The target was bacterial holo-[acyl-carrier-protein] synthase.

Target sequence: MIISAGVDLVEVERIQQALEDSRIGRRFRERVFTEKEILYCEKKRRGKYESYAGRFAAKEAVMKALGRGWGSKVRWLDIEVGRARSGKPEIVLHDKTAQLAEQLGIRRWALSITHTKEHGLAYVIAEGGKF

Starting binder sequence: MEEVPVYANAGDKPVRASGVLDGDILYLSVFIFDKDGKQVMALYMRIDVSMPDLRKNEIYHYRNGKLVAKEFAER

All structures and effects on binding were computed rather than measured, and may be mistaken.

Trial 1 applied Leu26Phe+Leu28Gly+Ile59Leu to the starting binder, the first reference. In the binder's strands, Leu26 had touched target Ile125, Leu28 target Ala5, and Ile59 target Leu121 and Tyr123. The combination was predicted to destabilize the complex. The variant could not be placed reliably on the target. Glycine removes packing and suits strands poorly, which made it a plausible but unproven cause.

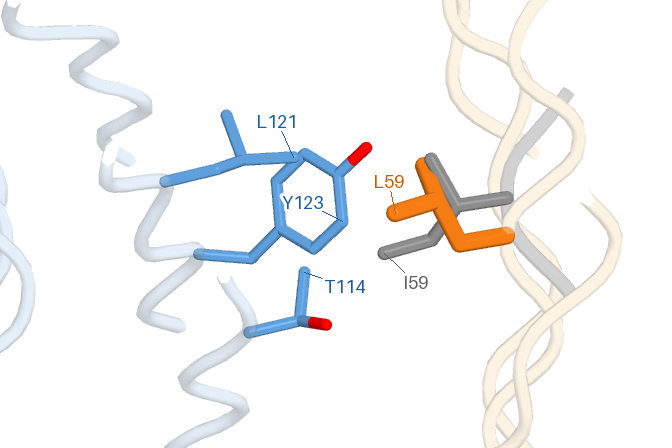
Ile59Leu is shown with the old side chain gray, the new one orange, and target Thr114, Leu121 and Tyr123 blue. Each close-up shows one of several predicted models, with close polar atoms joined by dashes; the description keeps to bonds found in a majority of the models.

Trial 2 tested Tyr7Phe+Val49Trp+Glu74Phe. Binder Tyr7, in the first strand, had formed backbone hydrogen bonds with target Ala5 and Val7 and leaned on Lys64. In the binder's loops, Val49 had touched target Ile2, while Glu74 had no lasting partner. The result was a predicted loss. No dependable bound arrangement emerged, so contacts could not show which replacement mattered.

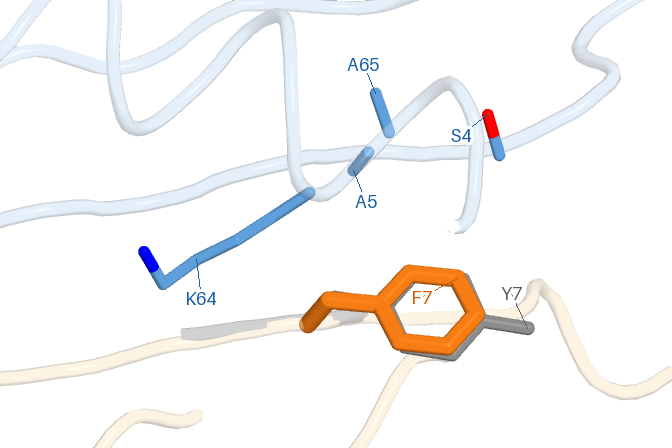
Tyr7Phe is shown beside target Ser4, Ala5, Lys64 and Ala65.

Trial 3, Leu21Met+Leu28Phe, changed binder strand residues that had rested against target Ile2 and Ala5, respectively. The variant was predicted to bind more weakly. Its position on the target was uncertain. A rigid ring at position 28 may have crowded the interface, although the methionine could also have contributed.

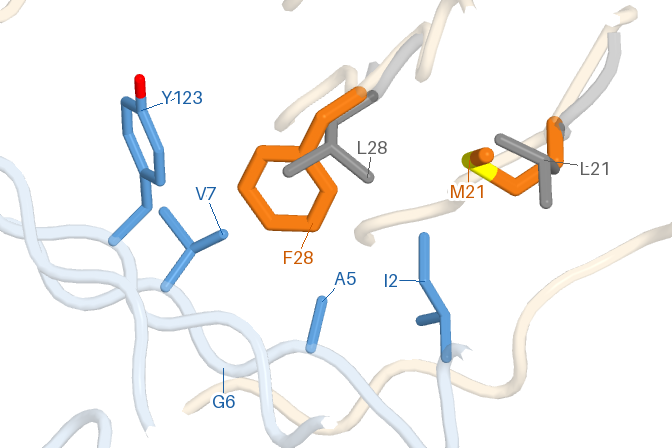
Leu21Met+Leu28Phe is overlaid on the reference pose, near target Ile2, Ala5, Val7 and Tyr123.

Trial 4 introduced Ala8Leu+Leu28Pro+Pro52Gln. Binder strand residues Ala8 and Leu28 had contacted target Val7 and Ala5, respectively, and loop residue Pro52 had made no persistent contact. Together the replacements were predicted to be harmful. The complex was too uncertain to assign new contacts. Proline lacks the amide hydrogen used in strand pairing and may have disturbed the binder's sheet.

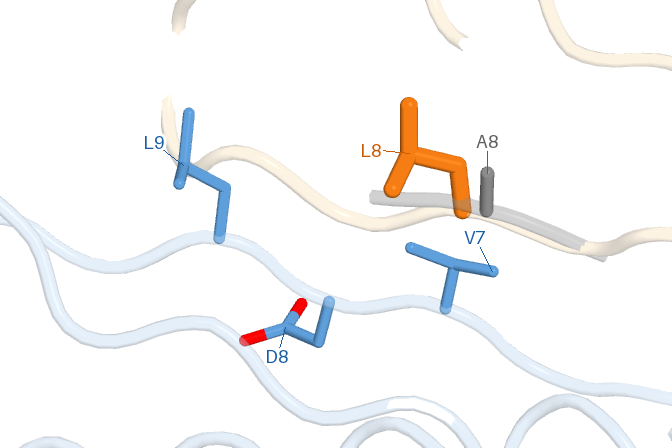
Ala8Leu appears with target Val7, Asp8 and Leu9.

Trial 5 isolated Tyr7Phe, at the binder residue that had paired with target Ala5 and Val7 and touched Lys64. It was predicted to be harmless but no better, and the reference stayed. Phenylalanine preserved those contacts and also met target Ser4. The hydroxyl therefore seemed dispensable, pointing to the other replacements as the likelier trouble in trial 2.

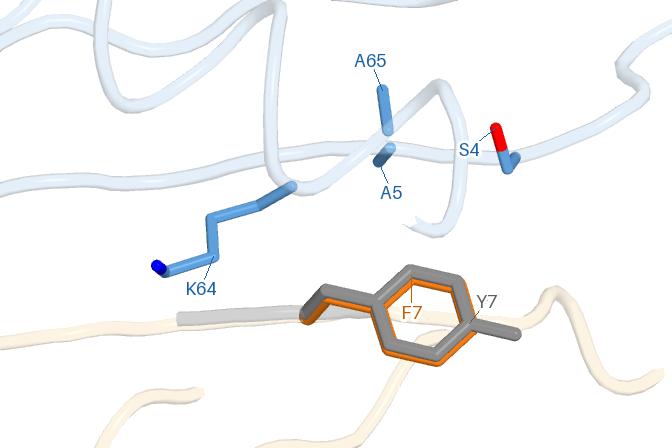
Tyr7Phe is drawn among target Ser4, Ala5, Lys64 and Ala65.

Trial 6 made Val6Trp in the binder's first strand, where valine had lain against target Ala5. This replacement was predicted to destabilize the complex. No convincing placement was found. Tryptophan was probably too bulky for a site where the two backbones ran close enough to pair.

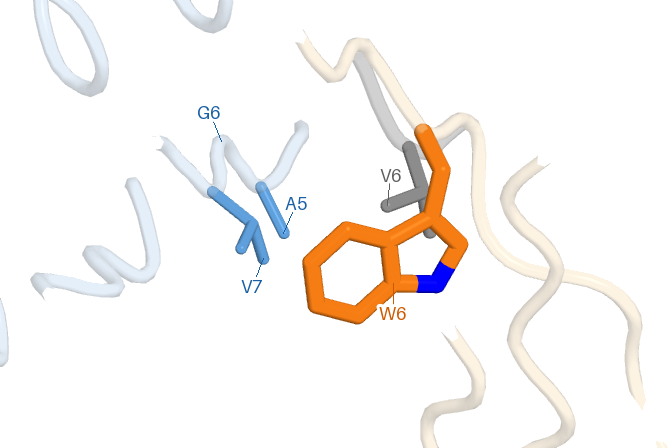
Val6Trp is shown next to target Ala5, Gly6 and Val7.

Trial 7 altered the binder's C-terminal tail with Ala73Lys+Arg75Glu. Ala73 had only grazed target Ser112, and Arg75 had lacked a steady partner. The pair was predicted to bind more tightly and became the reference. Lys73 and Glu75 packed against target His115 and Ile113, respectively, and hydrogen-bonded to their backbones. Glu75 also formed a hydrogen bond with target Tyr40 and a salt bridge with Arg55, while binder Phe72 settled against target Thr114, His115 and Thr116. Reversing the charge near a target arginine plausibly helped anchor the tail, though neither replacement was tested alone.

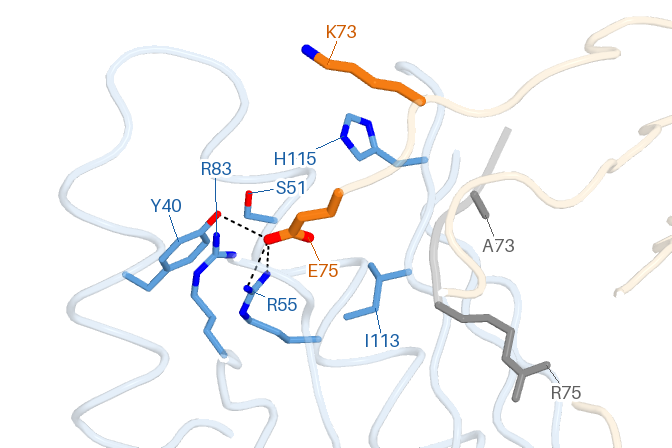
Ala73Lys+Arg75Glu is shown near target Tyr40, Arg55, Arg83, Ile113 and His115, with the old binder overlaid on the new pose.

Trial 8 tested Leu26Lys in the binder's third strand, where leucine had touched target Ile125. A large predicted loss followed. The variant had no reliable bound position. The likely cost lay in putting a charge into a nonpolar patch, away from water and without a compensating partner.

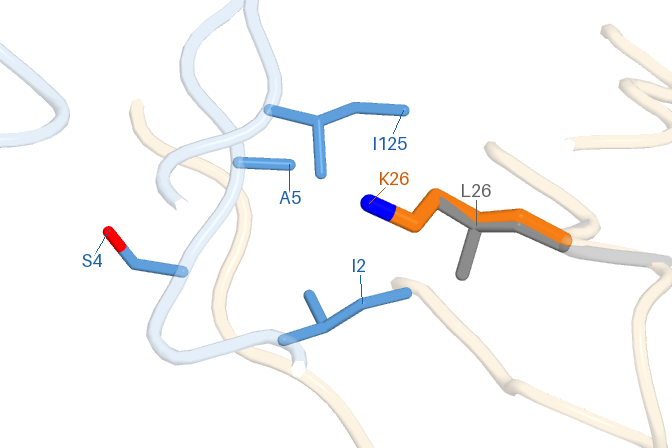
Leu26Lys is overlaid on the reference pose, beside target Ile2, Ser4, Ala5 and Ile125.

Trial 9 made Glu74His in the binder's tail, where the glutamate now lay against target Thr114. It was predicted to stabilize the complex greatly and was carried forward. Histidine touched the same threonine, and binder Asn57 lost a hydrogen bond to target Tyr123, so the contacts did not explain the gain.

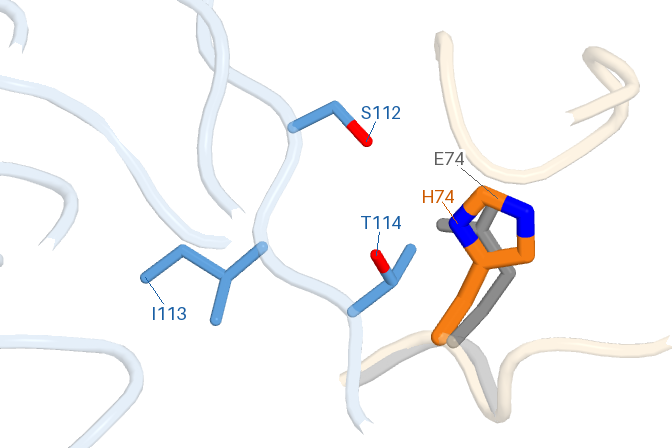
Glu74His appears alongside target Ser112, Ile113 and Thr114.

Trial 10 tried Leu28Ile, at the binder strand position facing target Ala5. The replacement was predicted to be neutral and was not kept. Isoleucine only brushed target Ala5 and Val7; binder Met45 gained contact with target Val7, and binder Leu43 lost target Leu121. An aliphatic side chain of the same size seemed acceptable here, whereas glycine, phenylalanine and proline had each appeared in losing combinations.

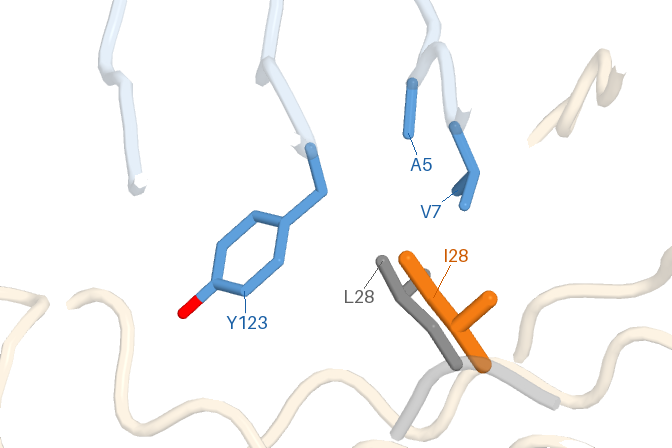
Leu28Ile is drawn with target Ala5, Val7 and Tyr123.

Trial 11 combined Glu2Arg+His61Leu+Val68Ile. Binder His61, in the fifth strand, had made marginal contact with target His119. Neither Glu2, near the binder's N-terminus, nor Val68, in its sixth strand, had engaged the target consistently. The set was predicted to be helpful and became the reference. Leu61 packed against target His119, Ile68 just reached it, and Arg2 remained unengaged. Binder Met45 gained target Val7 and binder Asn57 recovered its bond to target Tyr123, while binder Ile47 lost target Ile125. Better nonpolar packing around His119 was a reasonable explanation, but no single replacement could be credited.

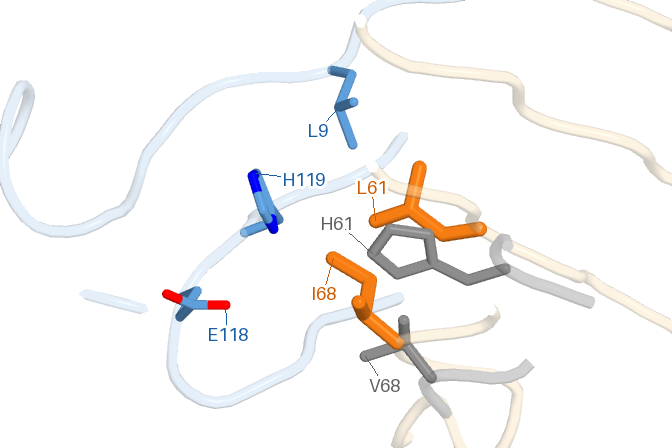
His61Leu+Val68Ile is shown near target Leu9, Glu118 and His119.

Trial 12 introduced Pro5Ile+Asn9Ile+Ala69Ile. Binder Pro5, just before the first strand, had bonded to the backbone of target Ala5, and binder Ala69 had skimmed target Thr116. Within that strand, Asn9 had paired with target Val7 and Leu9, hydrogen-bonded to Asp8 and touched Lys64. The variant was predicted to bind much more weakly. Ile5 lost the backbone bond and Ile69 had no stable contact. Ile9 kept the pairing but lost the bond to target Asp8, lying instead against Asp8, Glu60 and Lys64. Covering these charged residues with a hydrocarbon was probably part of the cost.

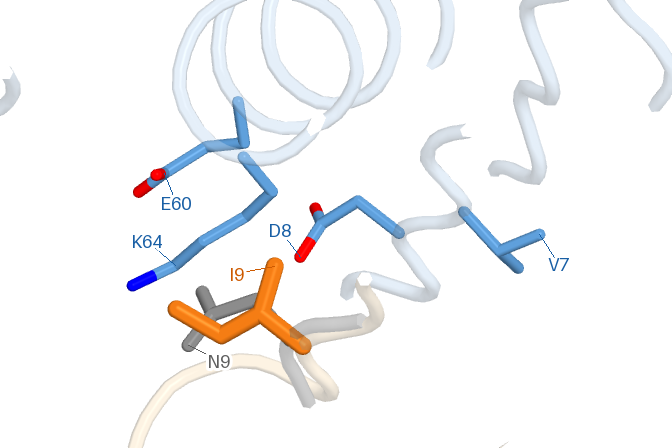
Asn9Ile is shown among target Val7, Asp8, Glu60 and Lys64.

Trial 13 changed binder loops with Val4Tyr+Gly11Ile+Val49Met. Val4 had touched target Ile2 and Ser4, Gly11 had grazed target Leu9 and Arg14, and Val49 had met target Ile2. The combination was predicted to be harmful. Yet Ile11 gained a backbone bond to target Leu9 and packed along Leu9, Val10 and Glu11, and Met49 reached target Ile125. Meanwhile, Tyr4 lacked the contact with target Ser4, and binder Leu21 lost target Ile2. Disturbed packing there, or the loss of glycine's flexibility, may have outweighed the additions.

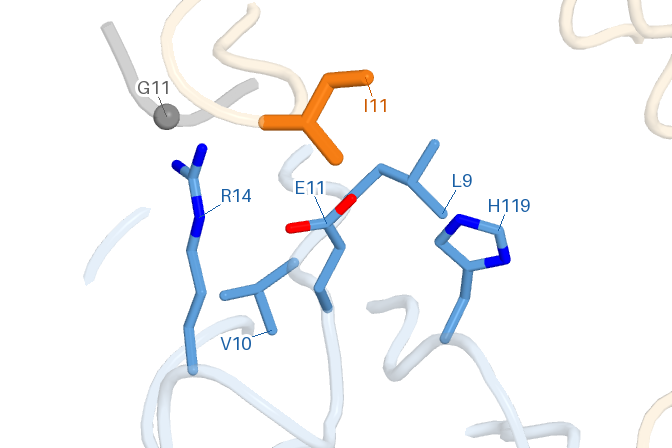
Gly11Ile appears with target Leu9, Val10, Glu11 and Arg14.

Trial 14 tested Ile47Phe+Leu61Tyr+Glu75Gln. Binder strand residues Ile47 and Leu61 had touched target Tyr123 and His119, respectively. Binder Glu75 had bonded to target Tyr40 and Ile113 and by now formed salt bridges with both Arg55 and Arg83. The predicted loss was large. Gln75 only brushed target Lys88, Phe47 had no steady contact, and Tyr61 shifted to target Leu121. Binder Phe72 also lost target Thr114 and His115. Removing the charge may have released the tail, with the larger rings adding strain elsewhere.

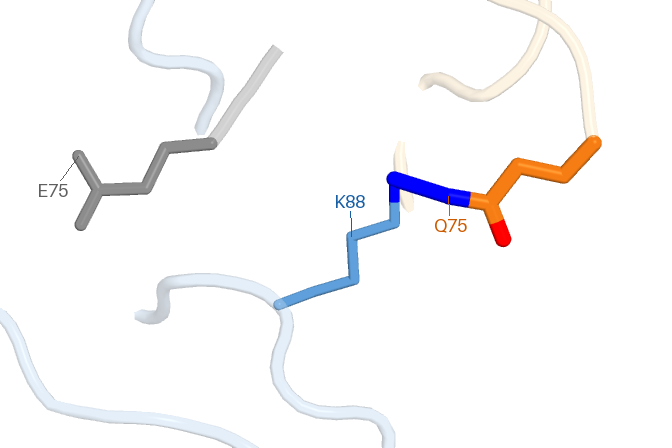
Glu75Gln is shown near target Lys88, with the old binder overlaid on the new pose.

Trial 15 made Tyr7Phe+Leu43Glu+Glu75Asp. Binder Tyr7 had paired with the target's strand and touched its Ser4 and Lys64. Binder Leu43, in the fourth strand, had met target Leu121, and Glu75 had held the network just described. The set was predicted to destabilize the complex severely. Phe7 kept its contacts, while Glu43 lay against target Leu9. Asp75 retained target Arg55 and Ile113 and bonded to Ser51, but lost Tyr40 and Arg83. Since Tyr7Phe alone had seemed harmless, a charge among leucines and aspartate's shorter reach were the likelier causes.

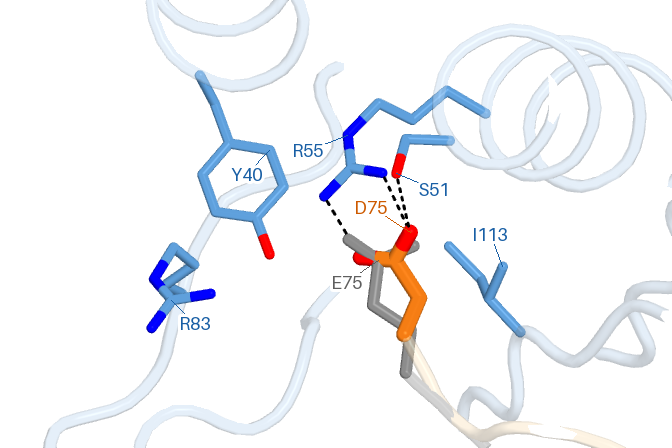
Glu75Asp is drawn with target Tyr40, Ser51, Arg55, Arg83 and Ile113.

Trial 16, Val6Ile+Ile47Thr, changed binder strand residues that had contacted target Ala5 and Tyr123, respectively. Weaker binding was predicted. Both contacts survived, and Thr47 added a hydrogen bond to Tyr123, but binder Leu26, Leu28 and Val30 lost their packing against the target. The extra bulk at position 6 may have pushed the surfaces apart, though the polar threonine could have shared responsibility.

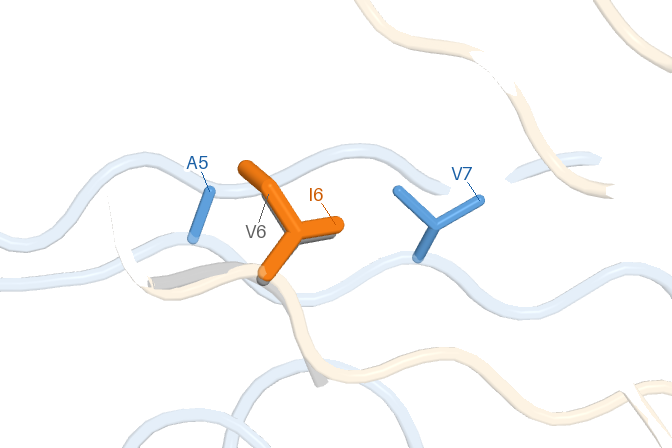
Val6Ile is shown beside target Ala5 and Val7.

Trial 17 tried Met45Trp+Phe72Ile. Met45, in the binder's fourth strand, had touched target Val7 and Tyr123, and tail residue Phe72 had covered target Thr114, His115, Thr116 and Leu121. This pair gave a predicted loss. Trp45 kept the methionine's partners, but Ile72 made no lasting contact, and binder Ile59 and Leu61 lost target Leu121 and His119, respectively. Isoleucine apparently could not span the surface that the ring had covered, although the tryptophan's share was unknown.

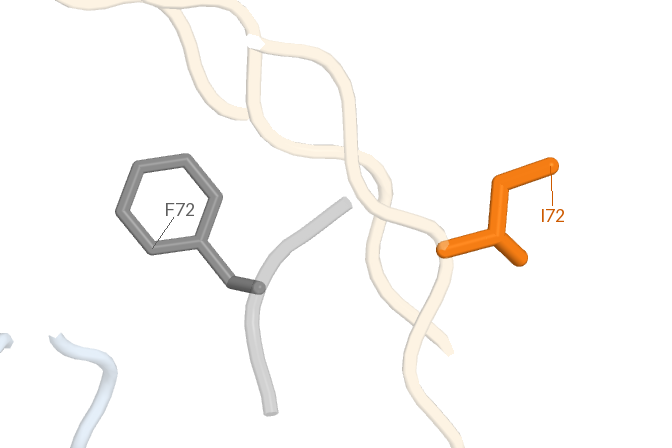
Phe72Ile is shown with the old binder overlaid on the new pose and no target residue near enough to draw.

Trial 18 introduced Leu26Trp+Met45Ile in the binder's sheet. Leu26 had rested on target Ile125, and Met45 on target Val7 and Tyr123. The pair was predicted to be very harmful. Trp26 spread across target Ile2, Ala5 and Ile125, while Ile45 retained only Tyr123. Binder Val4, Leu21 and Leu28 lost target Ser4, Ile2 and Ala5, respectively. The large ring may have displaced its neighbors, and the branched isoleucine may have lacked methionine's reach.

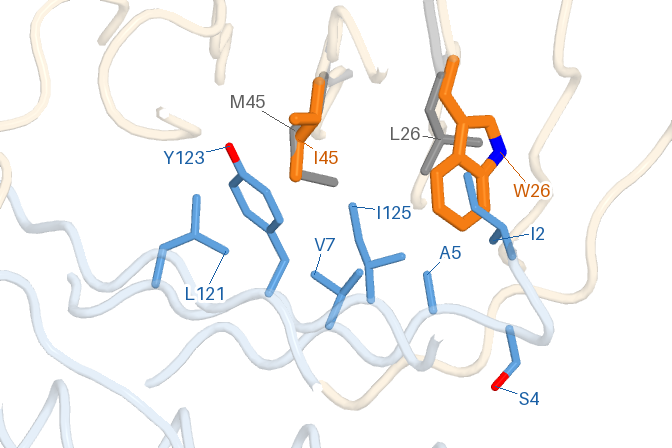
Leu26Trp+Met45Ile appears with target Ile2, Ala5, Val7, Tyr123 and Ile125.

The best design was the reference established in trial 11. It carried Glu2Arg+His61Leu+Val68Ile+Ala73Lys+Glu74His+Arg75Glu and was predicted to bind far more tightly than the starting binder, with a confidently modelled interface.

Final binder sequence: MREVPVYANAGDKPVRASGVLDGDILYLSVFIFDKDGKQVMALYMRIDVSMPDLRKNEIYLYRNGKLIAKEFKHE

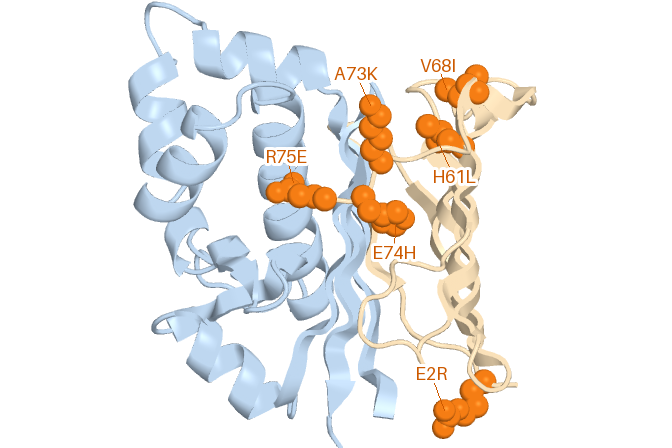
The final complex is shown with the target pale blue, the binder pale orange, and side chains that differ from the start as orange spheres.

The predictions favored a binder that paired its backbone at positions 5, 7 and 9 with target Ala5, Val7 and Leu9. Along this edge they preferred a compact valine at binder position 6, accepted tyrosine or phenylalanine at 7, and appeared to favor a polar asparagine at 9, beside target Asp8. Across the binder's sheet, moderately sized nonpolar residues (Leu26, Leu28 or Ile28, Leu43, Met45, Ile47, Ile59 and Leu61) suited the target surface formed by Ala5, Val7, His119, Leu121, Tyr123 and Ile125.

In the binder's tail, the predictions favored an aromatic Phe72, a backbone bond from position 73 to target His115, and a glutamate at 75 long enough to reach target Tyr40, Arg55 and Arg83. Histidine at 74 gave the only predicted gain traceable to a single replacement, although its basis remained unclear. The changes to avoid, many inferred from combined replacements, were charges or bulky rings in the nonpolar patch, glycine or proline at position 28, and a shortened or neutralized side chain at 75.